# Changing an antibody against a Gp13 family protein

The target is a phage protein of the Gp13 family, from an unclassified Pseudomonas.

Target sequence: MRLHKANYLHLYQAALNLAPSDREEMDRVKPGRCPIQVLTASSNDPTAKAVTDERGNVLAVGGTPGTCIWFVHTTHAEALSARDKLRLFWILRDYLKSLTGHLHVHAYTNIVSLANEKHIKLLNALGATWGGYKRAYDDTRFRQFYF

Starting antibody Fv, each chain numbered sequentially: VH: EVQLQESGPSLVKPSQTLSLTCSVTGDSITDQAWSWIRKFPGNKLEYMGYIENERNKKYHPSLKSRISITRDTSKNQYYLQLNSVTTEDTATYYCARFGLDYWGQGTSVTVSS VL: DIVLTQSPATLSVTPGDSVSLSCRASQSVRNVLHWYQQKSHESPRLLIKYASTLESGIPSRFSGSGSGTDFTLSINSVETEDFGMYFCQQGYTFPFTFGGGTKLEIK

The two are predicted to dock like this:
Amino acid sequence: MRLHKANYLHLYQAALNLAPSDREEMDRVKPGRCPIQVLTASSNDPTAKAVTDERGNVLAVGGTPGTCIWFVHTTHAEALSARDKLRLFWILRDYLKSLTGHLHVHAYTNIVSLANEKHIKLLNALGATWGGYKRAYDDTRFRQFYF
Amino acid sequence: EVQLQESGPSLVKPSQTLSLTCSVTGDSITDQAWSWIRKFPGNKLEYMGYIENERNKKYHPSLKSRISITRDTSKNQYYLQLNSVTTEDTATYYCARFGLDYWGQGTSVTVSS
Amino acid sequence: DIVLTQSPATLSVTPGDSVSLSCRASQSVRNVLHWYQQKSHESPRLLIKYASTLESGIPSRFSGSGSGTDFTLSINSVETEDFGMYFCQQGYTFPFTFGGGTKLEIK
């Protein structure tokens, strides 16, 4: 299981296998978008990263363009054993430590839907702090988080 | 700027193996996935397959038994091998980055006795 | 495999004419449909990605529309440099496939 630079193929494969909670979140942000187009838009972003397993399956993709941080999982990640899910968490945590260092607090930010319980759990476990609320299209509430 | 260039023989005999090289400059081949496409006489294009690495590659189902795509990271090159060619494999062969945003110039290959 | 059918096969026009090229998929490709131009003795050039997004450096006289199975490439006021072959390509389902092409030629 390795973290490395994401390319167009990783983003394409992540879109084909997007986890249901992330697919739903994508629609909460803006409905009707094609996951392939949304994710492959990051193909030229030098901050884009992928986590792959030993078989080459894409487990997760994400990036930090500017002060934004974003992250999505795949069905391959959901199918991991509890041990391998913990390994994935440690890879993500170690990567976040490498980005934030010991310098400034709140270097990266984004929003998450209050309905996305799995993602909120992950953000808390990774050490996110929380800000204000924001509204979406259909009264769905989002909350700002910081790293 | 990313540039791709195909090289290899222009003439191959039936039943032999077609071997082509794509030389990539302006990008590291380890950072992307890479494709082979061919254009037959009559302007029909066929997507042959792609490689990112030995564990992440796919081939067109009609070619799967006789195609191999490999890479050499030290030379920044990737390769096409097509075994047991026939006259139906006569085409212009292109290498391209997986997203098909950068293409080589193409190399014409004729399969003939 | 998803079959892409382009029509017409050949389109003869005078510079200044506006034209539309059709691409029809045998099954839905959502909006993951791209358009390429290939001039004589050149490699294909990406014009439009995701049905309607203009690639950087492509003139604004090119536009794309459609979703699902029916797609259109439009050229508003054809210029002499626009003559050549045009291909659609679906990137939704592997194996990726191309249309048979439309030749845009001078009348």
């Amino acid at each position: 299981m390795r973290l490395h630079k994401a390319n167009y193929l990783h983003l394409y494969q992540a879109a084909l296998n997007l986890a249901p909670s992330d697919r739903e979140e994508m629609d909460r942000v803006k409905p009707g978008r094609c996951p392939i187009q949304v994710l492959t838009a990051s193909s030229n972003d030098p901050t884009a990263k992928a986590v792959t397993d030993e078989r080459g399956n894409v487990l997760a993709v994400g990036g930090t363009p500017g002060t934004c941080i974003w992250f999505v999982h795949t069905t391959h990640a959901e199918a991991l054993s509890a041990r391998d899910k913990l390994r994935l968490f440690w890879i993500l945590r170690d990567y976040l430590k490498s980005l934030t260092g010991h310098l400034h607090v709140h270097a990266y930010t984004n929003i998450v839907s209050l309905a996305n319980e799995k993602h909120i759990k992950l953000l808390n476990a990774l050490g996110a702090t929380w800000g204000g609320y924001k509204r979406a299209y259909d009264d769905t509430r989002f909350r700002q988080f910081y790293f | 700027e990313v540039q791709l260039q195909e090289s290899g023989p222009s003439l191959v005999k039936p039943s032999q193996t077609l071997s082509l090289t794509c030389s990539v400059t302006g990008d590291s081949i380890t950072d992307q996935a890479w494709s082979w496409i061919r254009k037959f006489p009559g302007n029909k294009l066929e997507y042959m397959g792609y490689i990112e690495n030995e564990r992440n590659k796919k081939y067109h189902p009609s070619l799967k038994s006789r195609i191999s795509i490999t890479r050499d990271t030290s030379k920044n090159q990737y390769y096409l091998q097509l075994n047991s060619v026939t006259t139906e494999d006569t085409a212009t062969y292109y290498c391209a980055r997986f997203g098909l945003d950068y293409w080589g110039q193409g190399t014409s290959v004729t399969v003939s006795s | 495999d998803i079959v892409l059918t382009q029509s017409p096969a050949t389109l003869s026009v005078t510079p200044g004419d506006s034209v539309s090229l059709s691409c029809r998929a045998s099954q839905s490709v959502r909006n993951v449909l791209h358009w390429y131009q290939q001039k004589s003795h050149e490699s294909p050039r990406l014009l439009i990605k995701y049905a309607s997004t203009l690639e950087s450096g492509i003139p604004s006289r090119f536009s794309g529309s459609g979703s699902g199975t029916d797609f259109t490439l439009s050229i508003n006021s054809v210029e002499t440099e626009d003559f050549g072959m045009y291909f659609c390509q679906q990137g939704y389902t592997f194996p990726f496939t191309f249309g048979g092409g439309t030749k845009l030629e001078i009348k």

Every structure and outcome here comes from computational prediction, not from an assay.

## Step 1: light tyrosine 50 to phenylalanine, phenylalanine 94 to leucine and phenylalanine 96 to tryptophan

Light Tyr50, in CDR-L2, hydrogen-bonds to target Tyr8 and Thr40 and rests against Ile36 and Gln37. In CDR-L3, Phe94 grazes target Tyr12 and Phe96 presses against it. Is binding lost with these changes?

Result: No, a gain is predicted, and this variant becomes the incumbent.

Light Phe50 gives up the hydrogen bonds but keeps the packing. Leu94 and Trp96 both contact target Tyr12, and Trp96 also hydrogen-bonds to it. A snugger fit around Tyr12 may explain the gain, though no change is tested alone.

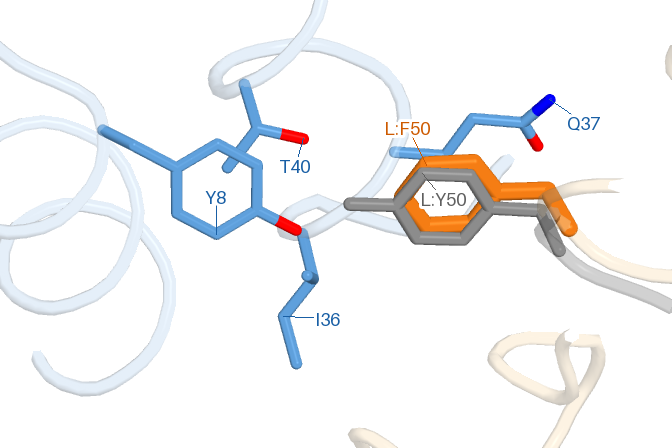
Light tyrosine 50 (gray) to phenylalanine (orange), with target Tyr8, Ile36, Gln37 and Thr40 (blue). Only one of the repeated predictions is pictured each time, with dashes for its possible hydrogen bonds; the text follows the consensus of the predictions, so the two can differ.

## Step 2: heavy glutamate 52 to leucine

Heavy Glu52, in CDR-H2, lies against target Leu9 and His10 and hydrogen-bonds to the histidine. Does the leucine variant lose affinity?

Result: No, it gains predicted affinity and takes over as incumbent.

Leu52 touches only target Leu9, and heavy Arg55 loses its hydrogen bond to the backbone of target Glu54. Placing a hydrocarbon beside Leu9, instead of a charge that is costly to strip of water, probably outweighs the lost bonds.

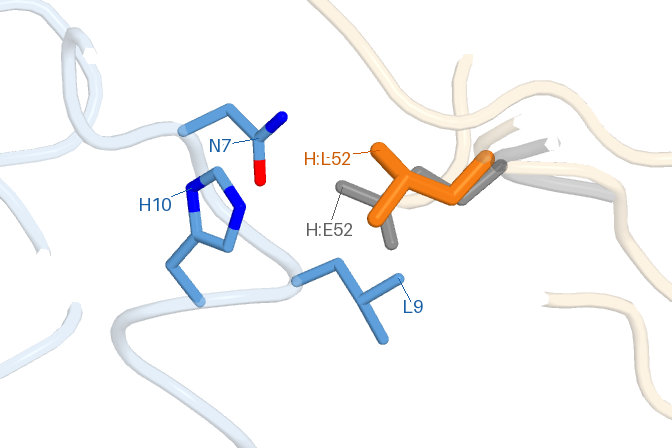
Heavy glutamate 52 to leucine, with target Asn7, Leu9 and His10.

## Step 3: light arginine 30 to serine and tryptophan 96 to glutamate

Light Arg30, in CDR-L1, sits near the like charge of target Arg23. Light Trp96 packs and hydrogen-bonds with target Tyr12. In which direction, if any, does binding move?

Result: Downward. Predicted binding deteriorates, and the incumbent stays.

Ser30 brushes target Cys34, while Glu96 finds no steady partner. Light Tyr92 also loses its hold on target Tyr12 and Ile36. Heavy Tyr50, Arg55 and Asn56 gain hydrogen bonds, but these apparently cannot offset the loosening around Tyr12.

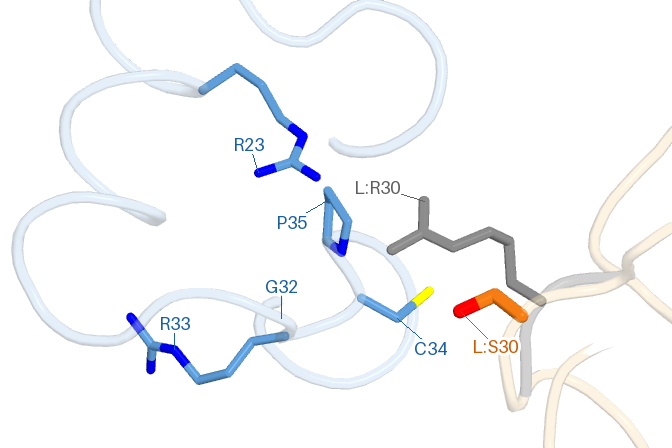
Light arginine 30 to serine, with target Arg23 and Cys34.

## Step 4: light phenylalanine 50 to lysine and glycine 91 to arginine

Light Phe50 covers target Ile36 and Gln37, while Gly91, in CDR-L3, only skims Tyr12 and Ile36. Is binding lost here?

Result: Yes, predicted binding declines sharply, and neither change is kept.

The variant has no reliable placement on the target. Both changes bring positive charge toward hydrophobic Ile36, and arginine may not fit in a glycine's space.

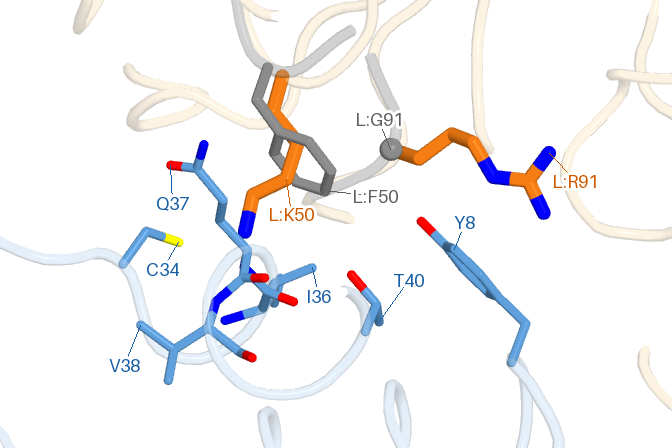
Light phenylalanine 50 to lysine and glycine 91 to arginine, overlaid on the earlier pose, with target Tyr8, Ile36, Gln37 and Thr40.

## Step 5: heavy alanine 33 to serine and light asparagine 31 to tyrosine

Heavy Ala33, in CDR-H1, nestles against target Leu9. Light Asn31, in CDR-L1, hydrogen-bonds to target Gln37. Does this variant lose affinity?

Result: Yes, much predicted affinity is lost, so the incumbent stands.

No trustworthy complex emerges. A hydroxyl may be unwelcome beside Leu9, or tyrosine may be too bulky to replace asparagine at Gln37.

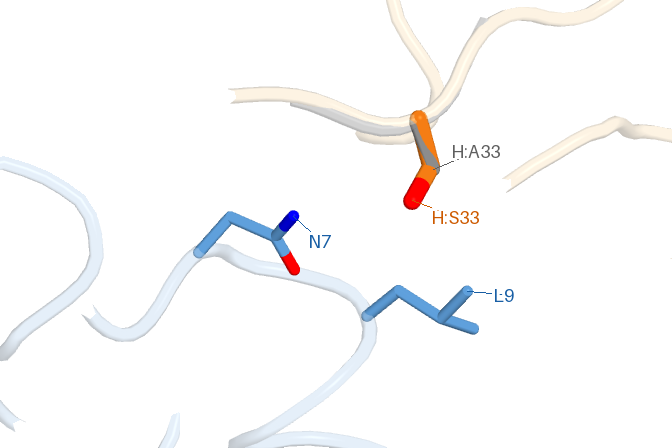
Heavy alanine 33 to serine, with target Asn7 and Leu9.

## Step 6: heavy phenylalanine 98 to lysine

Heavy Phe98, in CDR-H3, contacts target Tyr8, Leu9 and Tyr12 along a helix. Which way does binding shift with lysine?

Result: Steeply downward in the prediction. Phe98 stays.

This change alone leaves the binding arrangement uncertain. A flat, nonpolar ring suits that aromatic and aliphatic patch, whereas lysine probably fills it poorly and buries a charge.

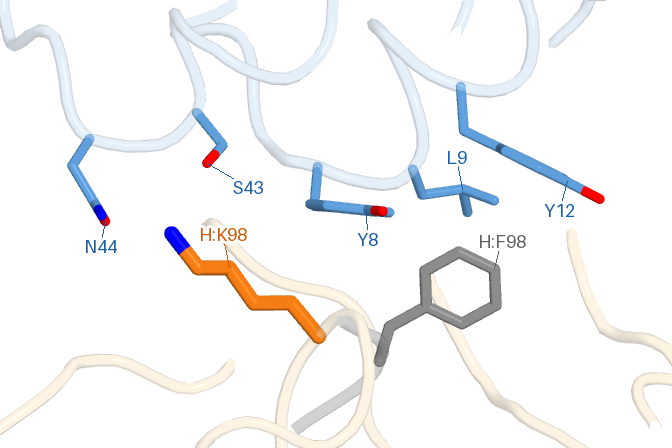
Heavy phenylalanine 98 to lysine, overlaid on the earlier pose, with target Tyr8, Leu9 and Tyr12.

## Step 7: heavy aspartate 31 to leucine and light histidine 34 to phenylalanine

Heavy Asp31, in CDR-H1, hydrogen-bonds through its backbone to target Asn7. Light His34, in CDR-L1, has no consistent target contact. Is binding lost with this pair?

Result: Yes, a large decline is predicted, and the pair is dropped.

The variant cannot be placed with confidence. The contacts do not explain why, since leucine could make the same backbone bond. An indirect effect on loop shape is possible.

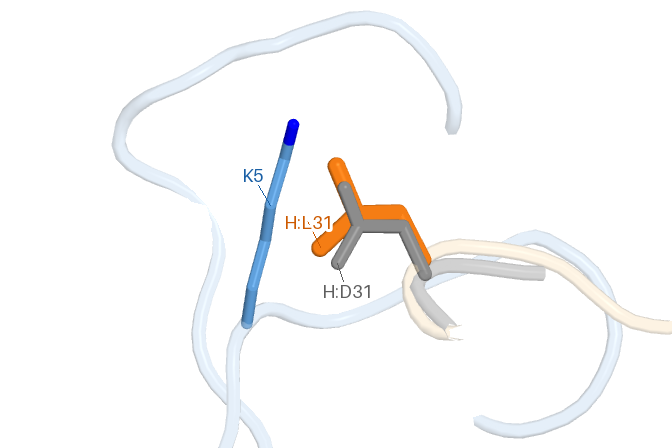
Heavy aspartate 31 to leucine, overlaid on the earlier pose, with target Lys5.

## Step 8: heavy aspartate 31 to serine, light phenylalanine 50 to tyrosine and light tyrosine 92 to valine

Heavy Asp31 bonds to target Asn7, and light Phe50 meets target Ile36 and Gln37. Light Tyr92, in CDR-L3, leans on Ile36 and makes a backbone hydrogen bond with target Tyr12. Does this variant lose affinity?

Result: Yes, predicted affinity falls far below the incumbent's, and nothing carries forward.

Its pose is unreliable. Light Tyr50 fits the starting interface, so suspicion falls more on the other changes. Valine, for example, may be too short to reach Ile36.

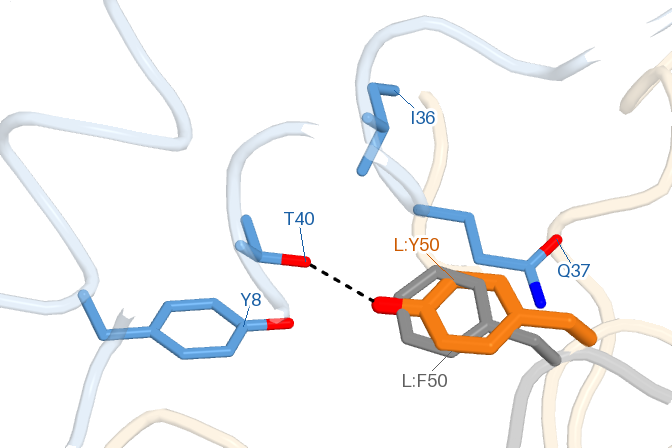
Light phenylalanine 50 to tyrosine, with target Tyr8, Ile36, Gln37 and Thr40.

## Step 9: light phenylalanine 50 to leucine and tyrosine 92 to leucine

Both of these light-chain rings lie against target Ile36. What is the direction of any change in binding?

Result: Downward, by a wide predicted margin. Both rings stay.

No convincing binding mode appears. Leucine is hydrophobic too, so the broad face of at least one ring may be what matters.

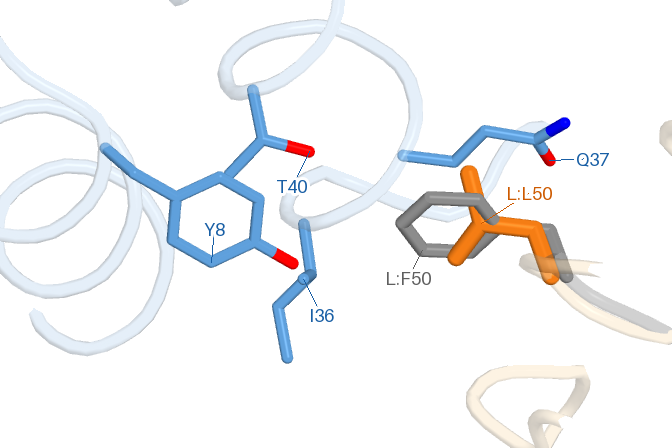
Light phenylalanine 50 to leucine, overlaid on the earlier pose, with target Tyr8, Ile36, Gln37 and Thr40.

## Step 10: heavy glycine 99 to proline and light arginine 30 to serine

Heavy Gly99, in CDR-H3, scarcely reaches target Tyr8, and light Arg30 remains near target Arg23. Is binding lost with these changes?

Result: No, predicted binding improves, making this the incumbent.

Pro99 settles against target Tyr8, Ser30 meets target Cys34, and heavy Tyr50 gains a hydrogen bond to target Gln13. Proline may stiffen the loop while serine relieves charge repulsion, but their shares cannot be separated. Serine's presence here suggests that light Glu96 is the trouble in step 3.

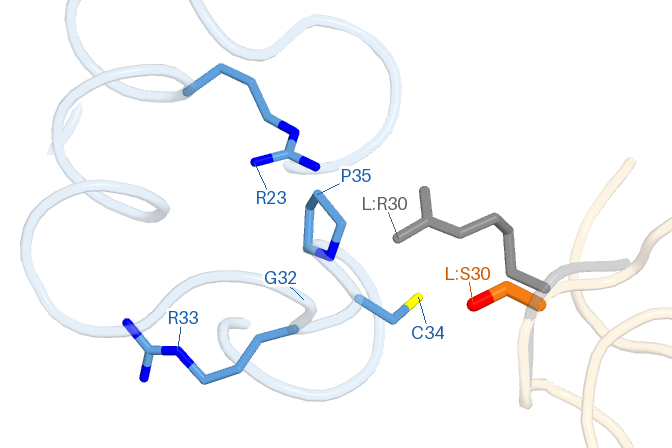
Light arginine 30 to serine, with target Arg23 and Cys34.

## Step 11: heavy leucine 52 to isoleucine

Heavy Leu52 rests on target Leu9. Does the isoleucine variant lose affinity?

Result: Yes, the predicted loss is large, and Leu52 is retained.

The complex becomes uncertain. Isoleucine matches leucine in size but branches nearer the backbone. Glutamate, accommodated in the starting design, also lacks that early branch, so shape is the likely problem.

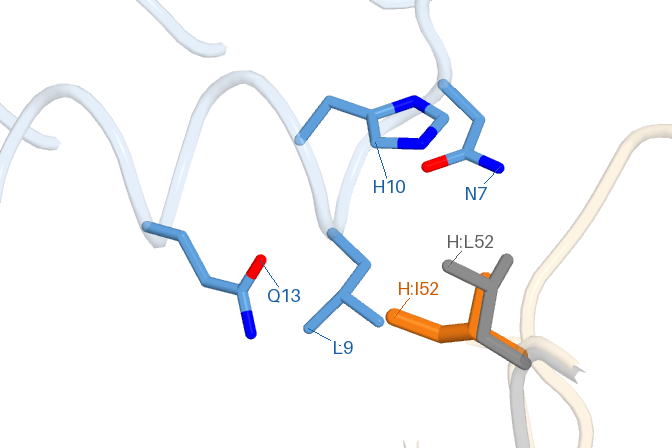
Heavy leucine 52 to isoleucine, overlaid on the earlier pose, with target Asn7, Leu9, His10 and Gln13.

## Step 12: heavy aspartate 31 to threonine, heavy proline 99 to glycine and light serine 30 to glycine

These binder residues touch target Asn7, Tyr8 and Cys34, respectively. Which way does binding go?

Result: Far downward, as computed. The incumbent holds.

There is no dependable pose. Glycines offer less to pack with and may loosen their loops, although earlier incumbents tolerate Gly99. Replacing Asp31 again accompanies a large loss, but it never happens alone.

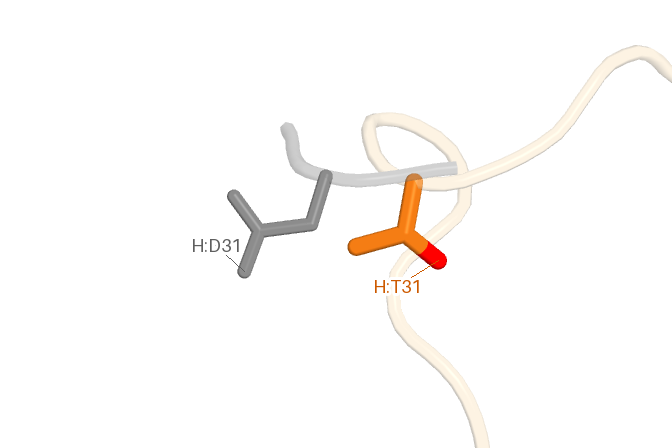
Heavy aspartate 31 to threonine, with no target residue close enough to draw.

## Step 13: heavy arginine 55 to glutamate, light phenylalanine 50 to tyrosine and light tryptophan 96 to phenylalanine

Heavy Arg55, in CDR-H2, once more hydrogen-bonds to the backbone of target Glu54. Light Phe50 contacts target Ile36 and Gln37, and Trp96 holds target Tyr12. Is binding lost?

Result: Yes, predicted binding drops markedly, and all three changes are discarded.

The placement is doubtful. The light changes restore starting residues, perhaps surrendering some of step 1's gain, while heavy Glu55 could repel target Glu54.

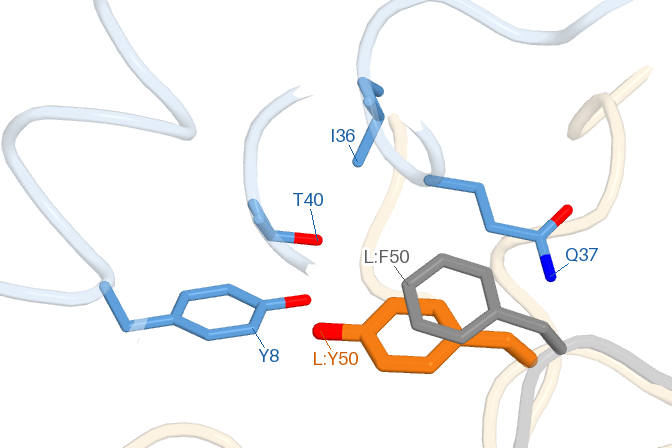
Light phenylalanine 50 to tyrosine, overlaid on the earlier pose, with target Tyr8, Ile36, Gln37 and Thr40.

## Step 14: light phenylalanine 50 to arginine and tryptophan 96 to lysine

Light Phe50 lies over target Ile36 and Gln37, and Trp96 against target Tyr12. Does this variant lose affinity?

Result: Yes, a severe loss is predicted, leaving the incumbent unchanged.

No credible pose results. Flexible, charged chains are probably poor substitutes for rings on these largely nonpolar surfaces.

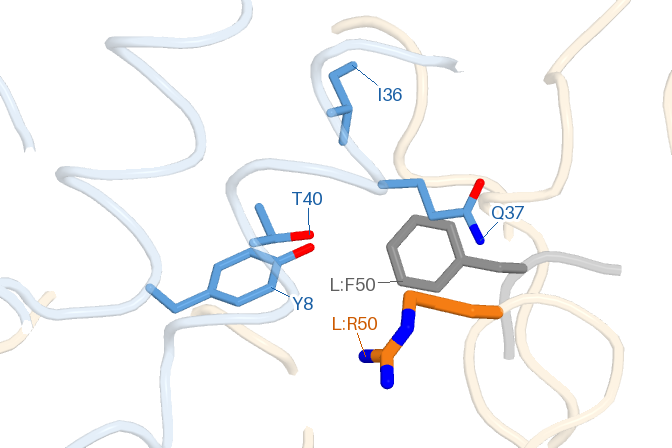
Light phenylalanine 50 to arginine, with target Tyr8, Ile36, Gln37 and Thr40.

## The final design

The best design is that of step 10, carrying heavy Leu52 and Pro99 with light Ser30, Phe50, Leu94 and Trp96. Its interface is confidently modelled, and its predicted binding is far better than the starting antibody's.

Final sequence: VH: EVQLQESGPSLVKPSQTLSLTCSVTGDSITDQAWSWIRKFPGNKLEYMGYILNERNKKYHPSLKSRISITRDTSKNQYYLQLNSVTTEDTATYYCARFPLDYWGQGTSVTVSS VL: DIVLTQSPATLSVTPGDSVSLSCRASQSVSNVLHWYQQKSHESPRLLIKFASTLESGIPSRFSGSGSGTDFTLSINSVETEDFGMYFCQQGYTLPWTFGGGTKLEIK

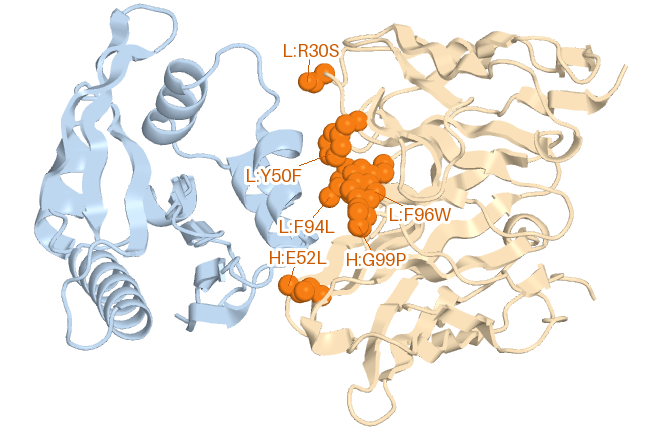
The final complex, with target in pale blue, binder in pale orange and changed side chains as orange spheres.

## What this target wants

The predictions favor close, mostly nonpolar packing on target Tyr8, Leu9, Tyr12 and Ile36. The clearest evidence, from single changes, supports the ring of heavy Phe98 across the first three and heavy Leu52 beside Leu9.

Grouped changes suggest heavy Pro99 at Tyr8, small heavy Ala33 at Leu9, light Leu94 and Trp96 around Tyr12, and aromatic light residues 50 and 92 at Ile36. They also favor a small, neutral light residue 30 near target Arg23. The modelled interface adds hydrogen bonds from heavy Asp31, Tyr50 and Arg55 and light Asn31 to target Asn7, Gln13, Glu54 and Gln37, respectively.

The predictions argue against putting charges in place of the interface rings, shrinking the rings at Ile36, or using isoleucine at heavy 52. Giving up a hydrogen bond can be acceptable when the replacement suits the nonpolar surface.